A minibinder against a Bacteroidota nucleotidyl transferase domain protein

The target is a polymerase nucleotidyl transferase domain-containing protein from Bacteroidota, possibly just one domain of it.

Target sequence: MRRAEVIEQIKDIIRRVAPTAKTILYGSQARNEARVDSDIDLLILLDGEKMTLEEEEAITLPLYELELKTGVSISPIVMLKKLWENRPFKTPFYINVTNEGIVL

The site combines a helical surface, where glutamates lie among leucines and a tyrosine, with a neighboring strand and loops. The binder has 82 residues and meets this site with its second and third helices.

Starting binder sequence: SRVARLRRRILRILKRAPDKGAHYAKKLREALAALLASSPSSPDGREMHRQLYHRARAKRKLLRKAVRAHEAAIGIPSDDDQ

All structures here are modeled, and every verdict on binding is calculated rather than measured. Each round tests one substitution against the parent sequence, the best design up to that point.

Round 1 changes binder Asp44 to Val, in helix 3, and is predicted to be neutral. Aspartate forms a salt bridge with target Arg87 and rests against Thr91, whereas valine only grazes Thr91. That charge pair appears dispensable, and the parent sequence is unchanged.

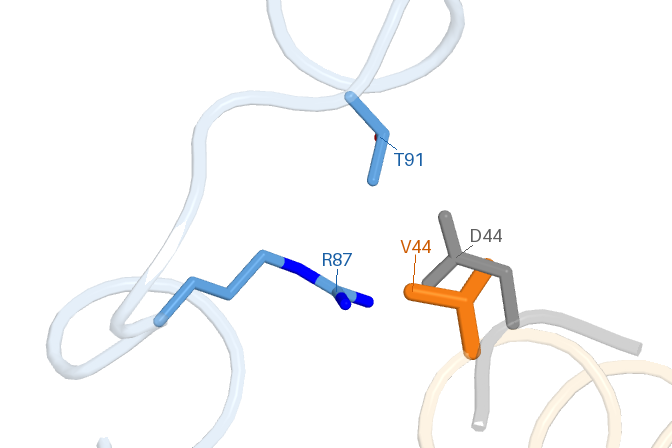
Binder Asp44 to Val beside target Arg87 and Thr91, with the old side chain gray, the new one orange and target residues blue. In every panel, a dashed line is a polar contact in that particular model; some don't hold up in repeat predictions, and the text doesn't count them.

In round 2, Lys61 to Arg in helix 3 leaves predicted binding unchanged. Either cation pairs with target Glu57, so the chemistry is conserved. Lysine stays.

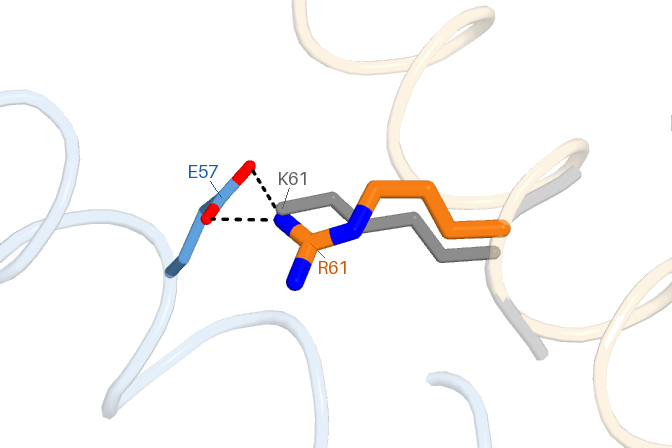
Binder Lys61 to Arg beside target Glu57.

Round 3, Tyr24 to Arg in helix 2, is strongly disfavored by the calculation. Tyrosine lies against target Leu68, and a flexible, charged side chain plausibly makes a poor replacement for a ring there. The variant cannot be placed reliably, so its contacts are unknown.

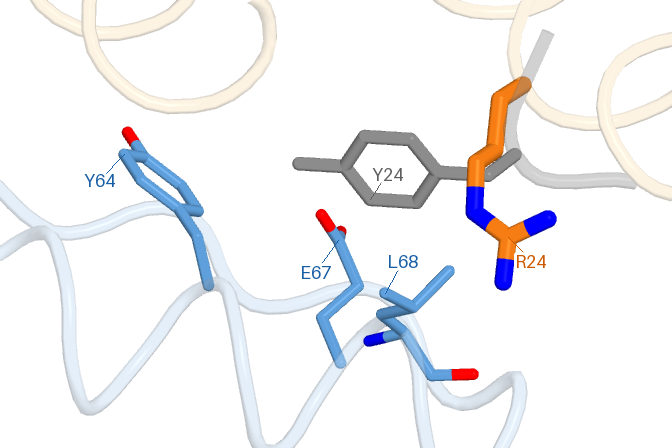
Binder Tyr24 to Arg, overlaid on the parent's pose, with target Tyr64, Glu67 and Leu68.

Round 4 takes Lys59 to Asn in helix 3, with a neutral prediction. Lysine lies along target Tyr64 and pairs with Glu67, while asparagine just brushes Tyr64. New contacts from binder His23 and Lys27 to target Leu68 may offset the loss. The substitution is not kept.

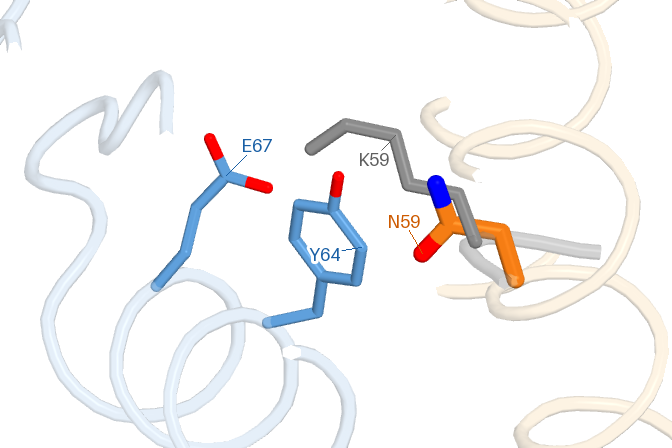
Binder Lys59 to Asn near target Tyr64 and Glu67.

With Tyr24 to Phe in round 5, predicted binding is greatly improved. The ring now reaches target Tyr64 and Glu67 as well as Leu68, suggesting that it settles better against the helix without a polar hydroxyl. Binder Lys27 gains a salt bridge to target Asp39 and binder His54 a hydrogen bond to target Glu56, although packing against target Met79 and Thr91 is lost. This variant becomes the parent sequence.

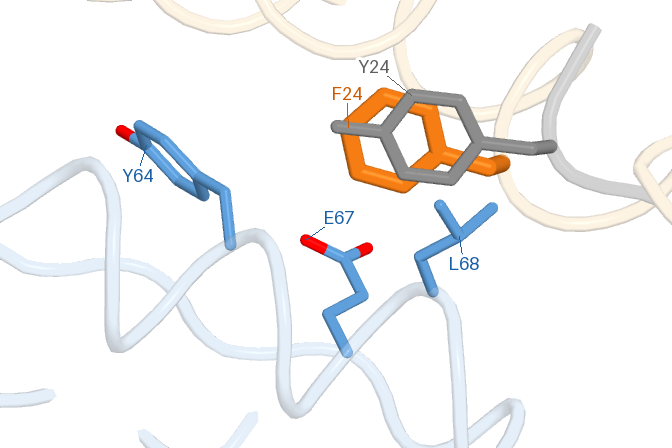
Binder Tyr24 to Phe with target Tyr64, Glu67 and Leu68.

Round 6, Lys59 to Leu, is predicted to be deleterious. Leucine still meets target Tyr64 but cannot pair with Glu67, which binder Lys27 now engages. In helix 2, His23 loses target Gly71 and Phe24 loses target Tyr64. Since asparagine gives up the same salt bridge at no apparent cost in the earlier parent, the disturbance of helix 2 may matter more than the missing charge.

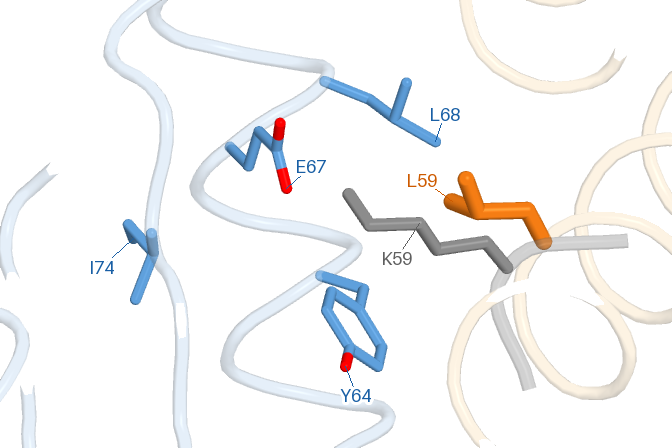
Binder Lys59 to Leu among target Tyr64, Glu67, Leu68 and Ile74.

In round 7, Lys59 to Tyr sharply reduces predicted binding. Locally the ring looks reasonable, contacting target Tyr64 and hydrogen bonding to Glu67 in place of the salt bridge. However, binder His23 and Phe24 lose the same contacts as with leucine, so a bulky replacement here probably unseats helix 2. Lys59 is retained.

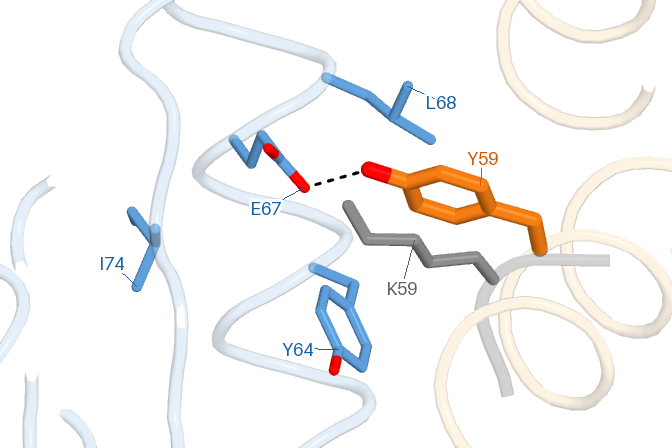
Binder Lys59 to Tyr among target Tyr64, Glu67, Leu68 and Ile74.

Round 8 changes Gln51 to Leu in helix 3, and the calculation favors neither version. Leucine preserves the contact with target Ile77 but cannot make glutamine's hydrogen bond to the Val78 backbone, which suggests that the bond adds little.

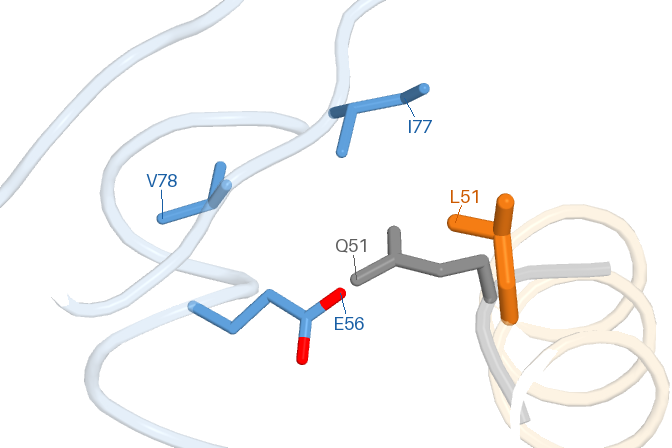
Binder Gln51 to Leu near target Glu56, Ile77 and Val78.

Gln51 to Ala, in round 9, is also predicted to be neutral. The methyl group hardly reaches target Glu56 and Ile77, but binder Met48 comes into contact with Ile77 and may compensate. The parent sequence keeps glutamine.

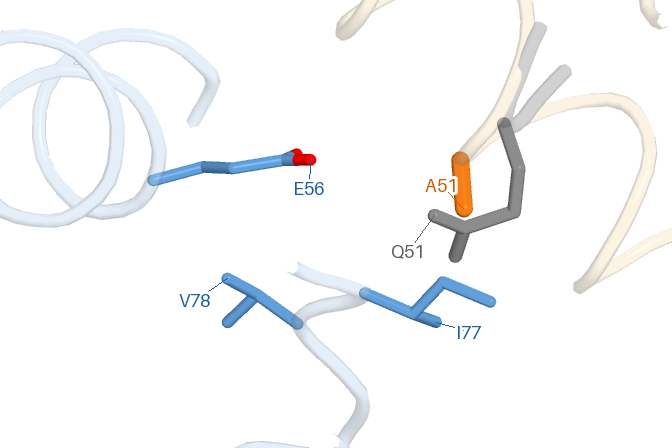
Binder Gln51 to Ala near target Glu56, Ile77 and Val78.

Round 10 takes binder Lys65 to Gln in helix 3, and predicted binding is unchanged. The salt bridge to target Glu65 disappears, and glutamine finds no lasting partner. A charge pair at the edge of an interface competes with water, which may explain its small worth here. Lysine remains.

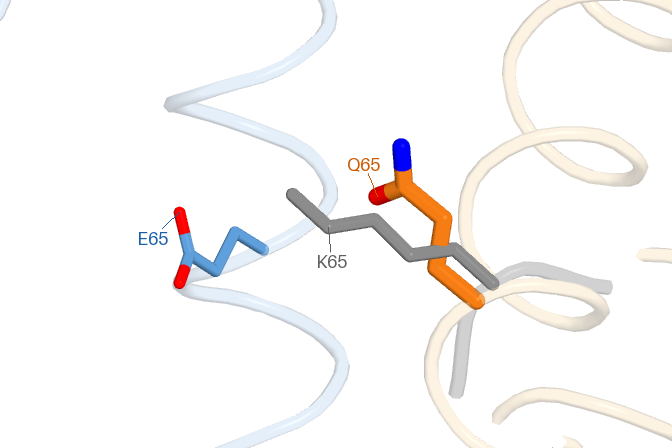
Binder Lys65 to Gln beside target Glu65.

Round 11, Lys27 to Val in helix 2, is predicted to be strongly deleterious. A salt bridge to target Asp39 gives way to a nonpolar contact with Leu68, while binder His23 parts from target Gly71 and binder Phe24 from target Tyr64. The reach and charge of lysine seem to help position this helix, and short, branched valine offers neither.

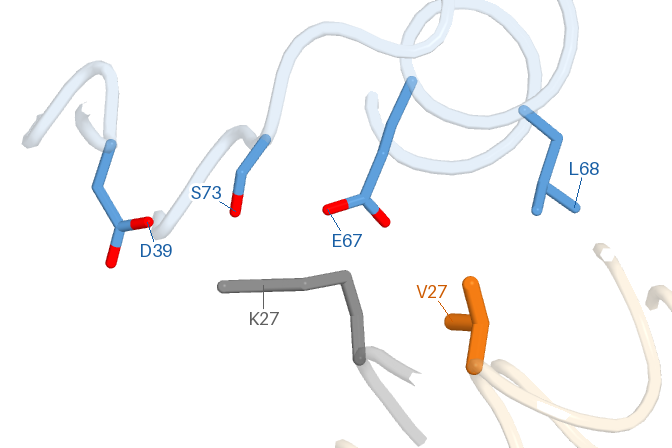
Binder Lys27 to Val with target Asp39, Glu67, Leu68 and Ser73.

In round 12, His23 to Tyr in helix 2 is disfavored. Histidine sits against target Gly71 and hydrogen bonds to its backbone and to Ser73. Tyrosine holds on to Gly71 and adds Leu68, but drops Ser73. Binder Phe24 also loses target Tyr64 and Glu67, and binder Lys27 loses target Asp39, so the larger ring apparently fits at its neighbors' expense.

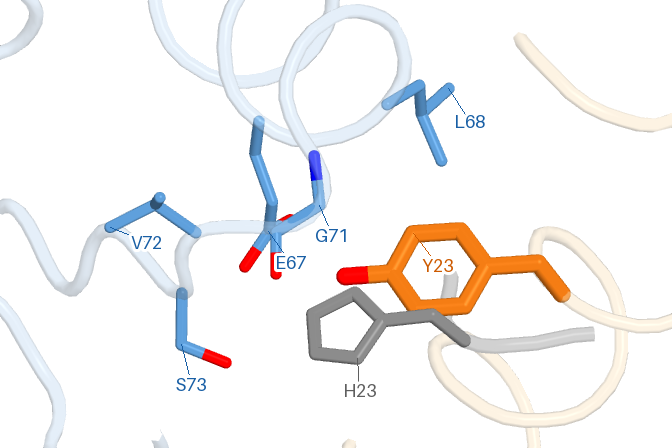
Binder His23 to Tyr with target Leu68, Gly71, Val72 and Ser73.

Round 13 changes Phe24 to Trp, and predicted binding is reduced. Both rings contact target Tyr64, Glu67 and Leu68, but with tryptophan binder His23 releases target Gly71 and binder Lys27 releases target Asp39. Taken with tyrosine and arginine, this points to a preference for a compact, nonpolar ring. Phe24 stays.

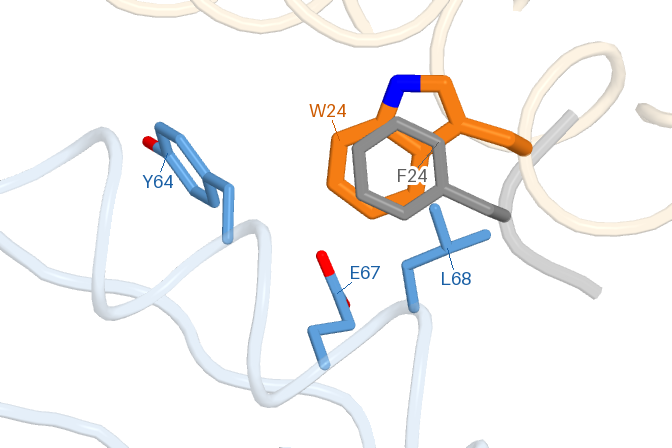
Binder Phe24 to Trp with target Tyr64, Glu67 and Leu68.

Round 14, Arg57 to His in helix 3, is neutral in the calculation. Arginine leans on target Leu53 and pairs with Glu57, whereas histidine only hydrogen bonds to Glu57. The position seems tolerant of that trade, and the parent sequence stands.

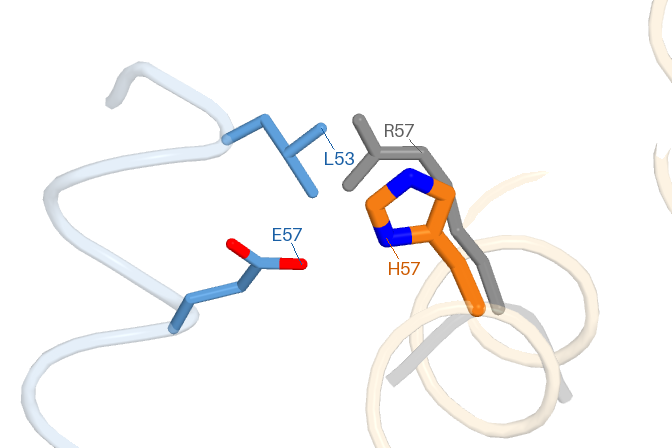
Binder Arg57 to His near target Leu53 and Glu57.

With Leu62 to Tyr in round 15, predicted binding is greatly reduced. Either side chain at this helix 3 position lies against target Tyr64 and Glu65, and the small shifts elsewhere do not explain so large an effect. Tyrosine may be too big or too polar for the space.

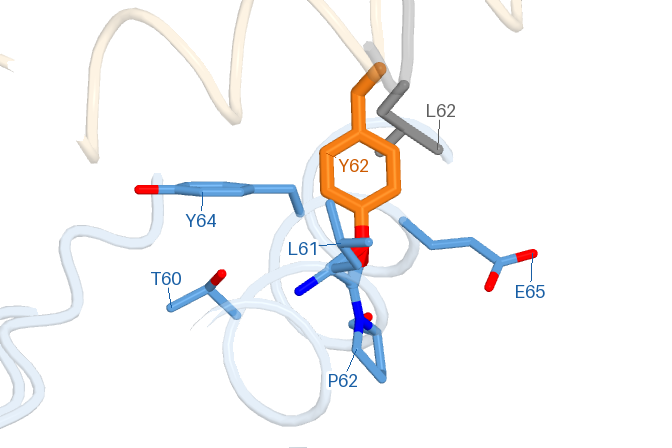
Binder Leu62 to Tyr with target Thr60, Leu61, Pro62, Tyr64 and Glu65.

Round 16 changes binder Lys61 to Leu and is predicted to be beneficial. The salt bridge with target Glu57 is lost, and leucine makes no consistent contact with the target. Binder Arg55 gains packing against target Tyr64 and a hydrogen bond to Ser75, while binder Phe24 and His54 lose target Tyr64 and Glu56, respectively. The benefit is probably indirect, perhaps through the stability or seating of helix 3. Leucine is carried forward.

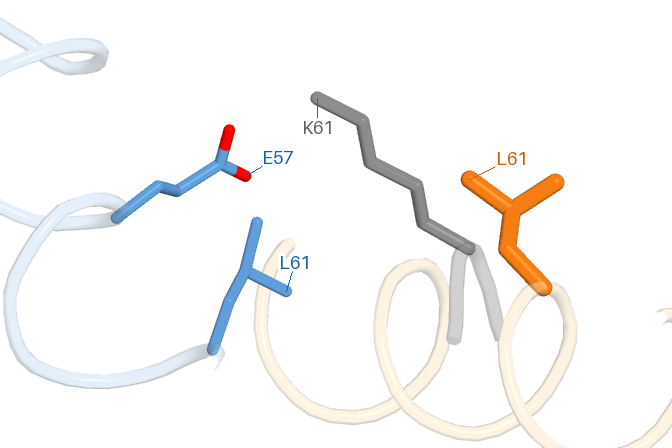
Binder Lys61 to Leu near target Glu57 and Leu61.

In round 17, Gln51 to Ile is favored by the calculation. The hydrogen bond to the backbone of target Val78 goes, isoleucine only skims Glu56 and Ile77, and binder Arg55 loses its hydrogen bond to target Ser75. These contacts do not account for the gain. Isoleucine's shape may matter, but the neutral leucine and alanine variants come from a different parent sequence, which limits the comparison. The substitution is kept.

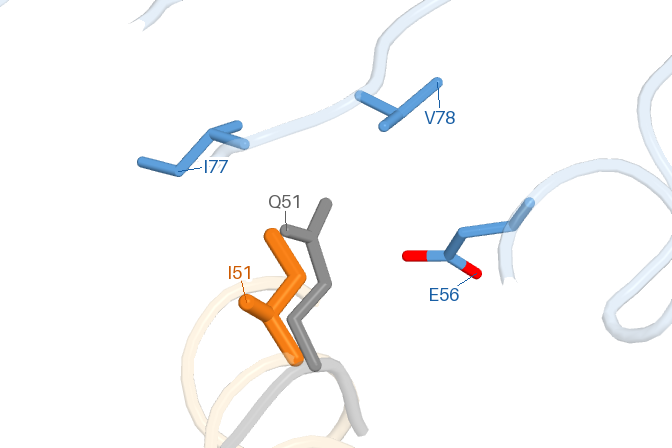
Binder Gln51 to Ile near target Glu56, Ile77 and Val78.

The best design overall combines Tyr24 to Phe, Lys61 to Leu and Gln51 to Ile. Its predicted binding is greatly improved over the start, and its interface is modeled with confidence.

Final binder sequence: SRVARLRRRILRILKRAPDKGAHFAKKLREALAALLASSPSSPDGREMHRILYHRARAKRLLLRKAVRAHEAAIGIPSDDDQ

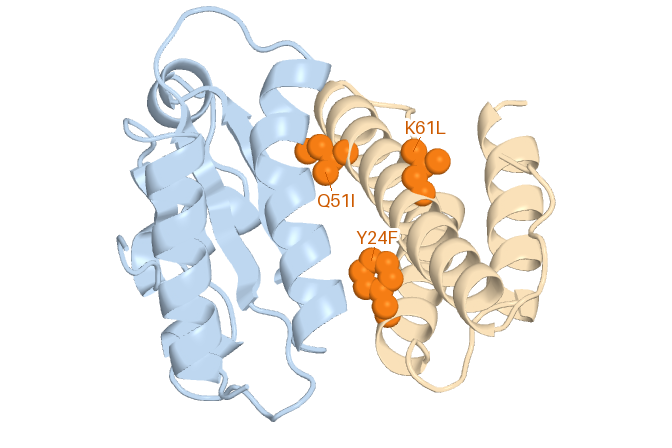
The final complex, with the target pale blue, the binder pale orange and side chains that differ from the start as orange spheres.

The predictions favor a closely fitted group on binder helix 2: histidine at 23 against target Gly71, phenylalanine at 24 against target Glu67 and Leu68, and lysine at 27 reaching target Asp39 and Ser73. On helix 3, binder Arg55, Ala58, Lys59 and Leu62 gather around target Tyr64, though the first two are untested. Binder positions 51 and 61 favor isoleucine and leucine despite little direct contact, and the salt bridges from binder 44, 57 and 65 can each be given up without a clear predicted cost. The calculations argue against a larger ring at 23 or 24, arginine at 24, valine at 27, leucine or tyrosine at 59, and tyrosine at 62. Several of these make plausible contacts of their own while disturbing those of helix 2, so a substitution near this patch is best judged by what its neighbors keep.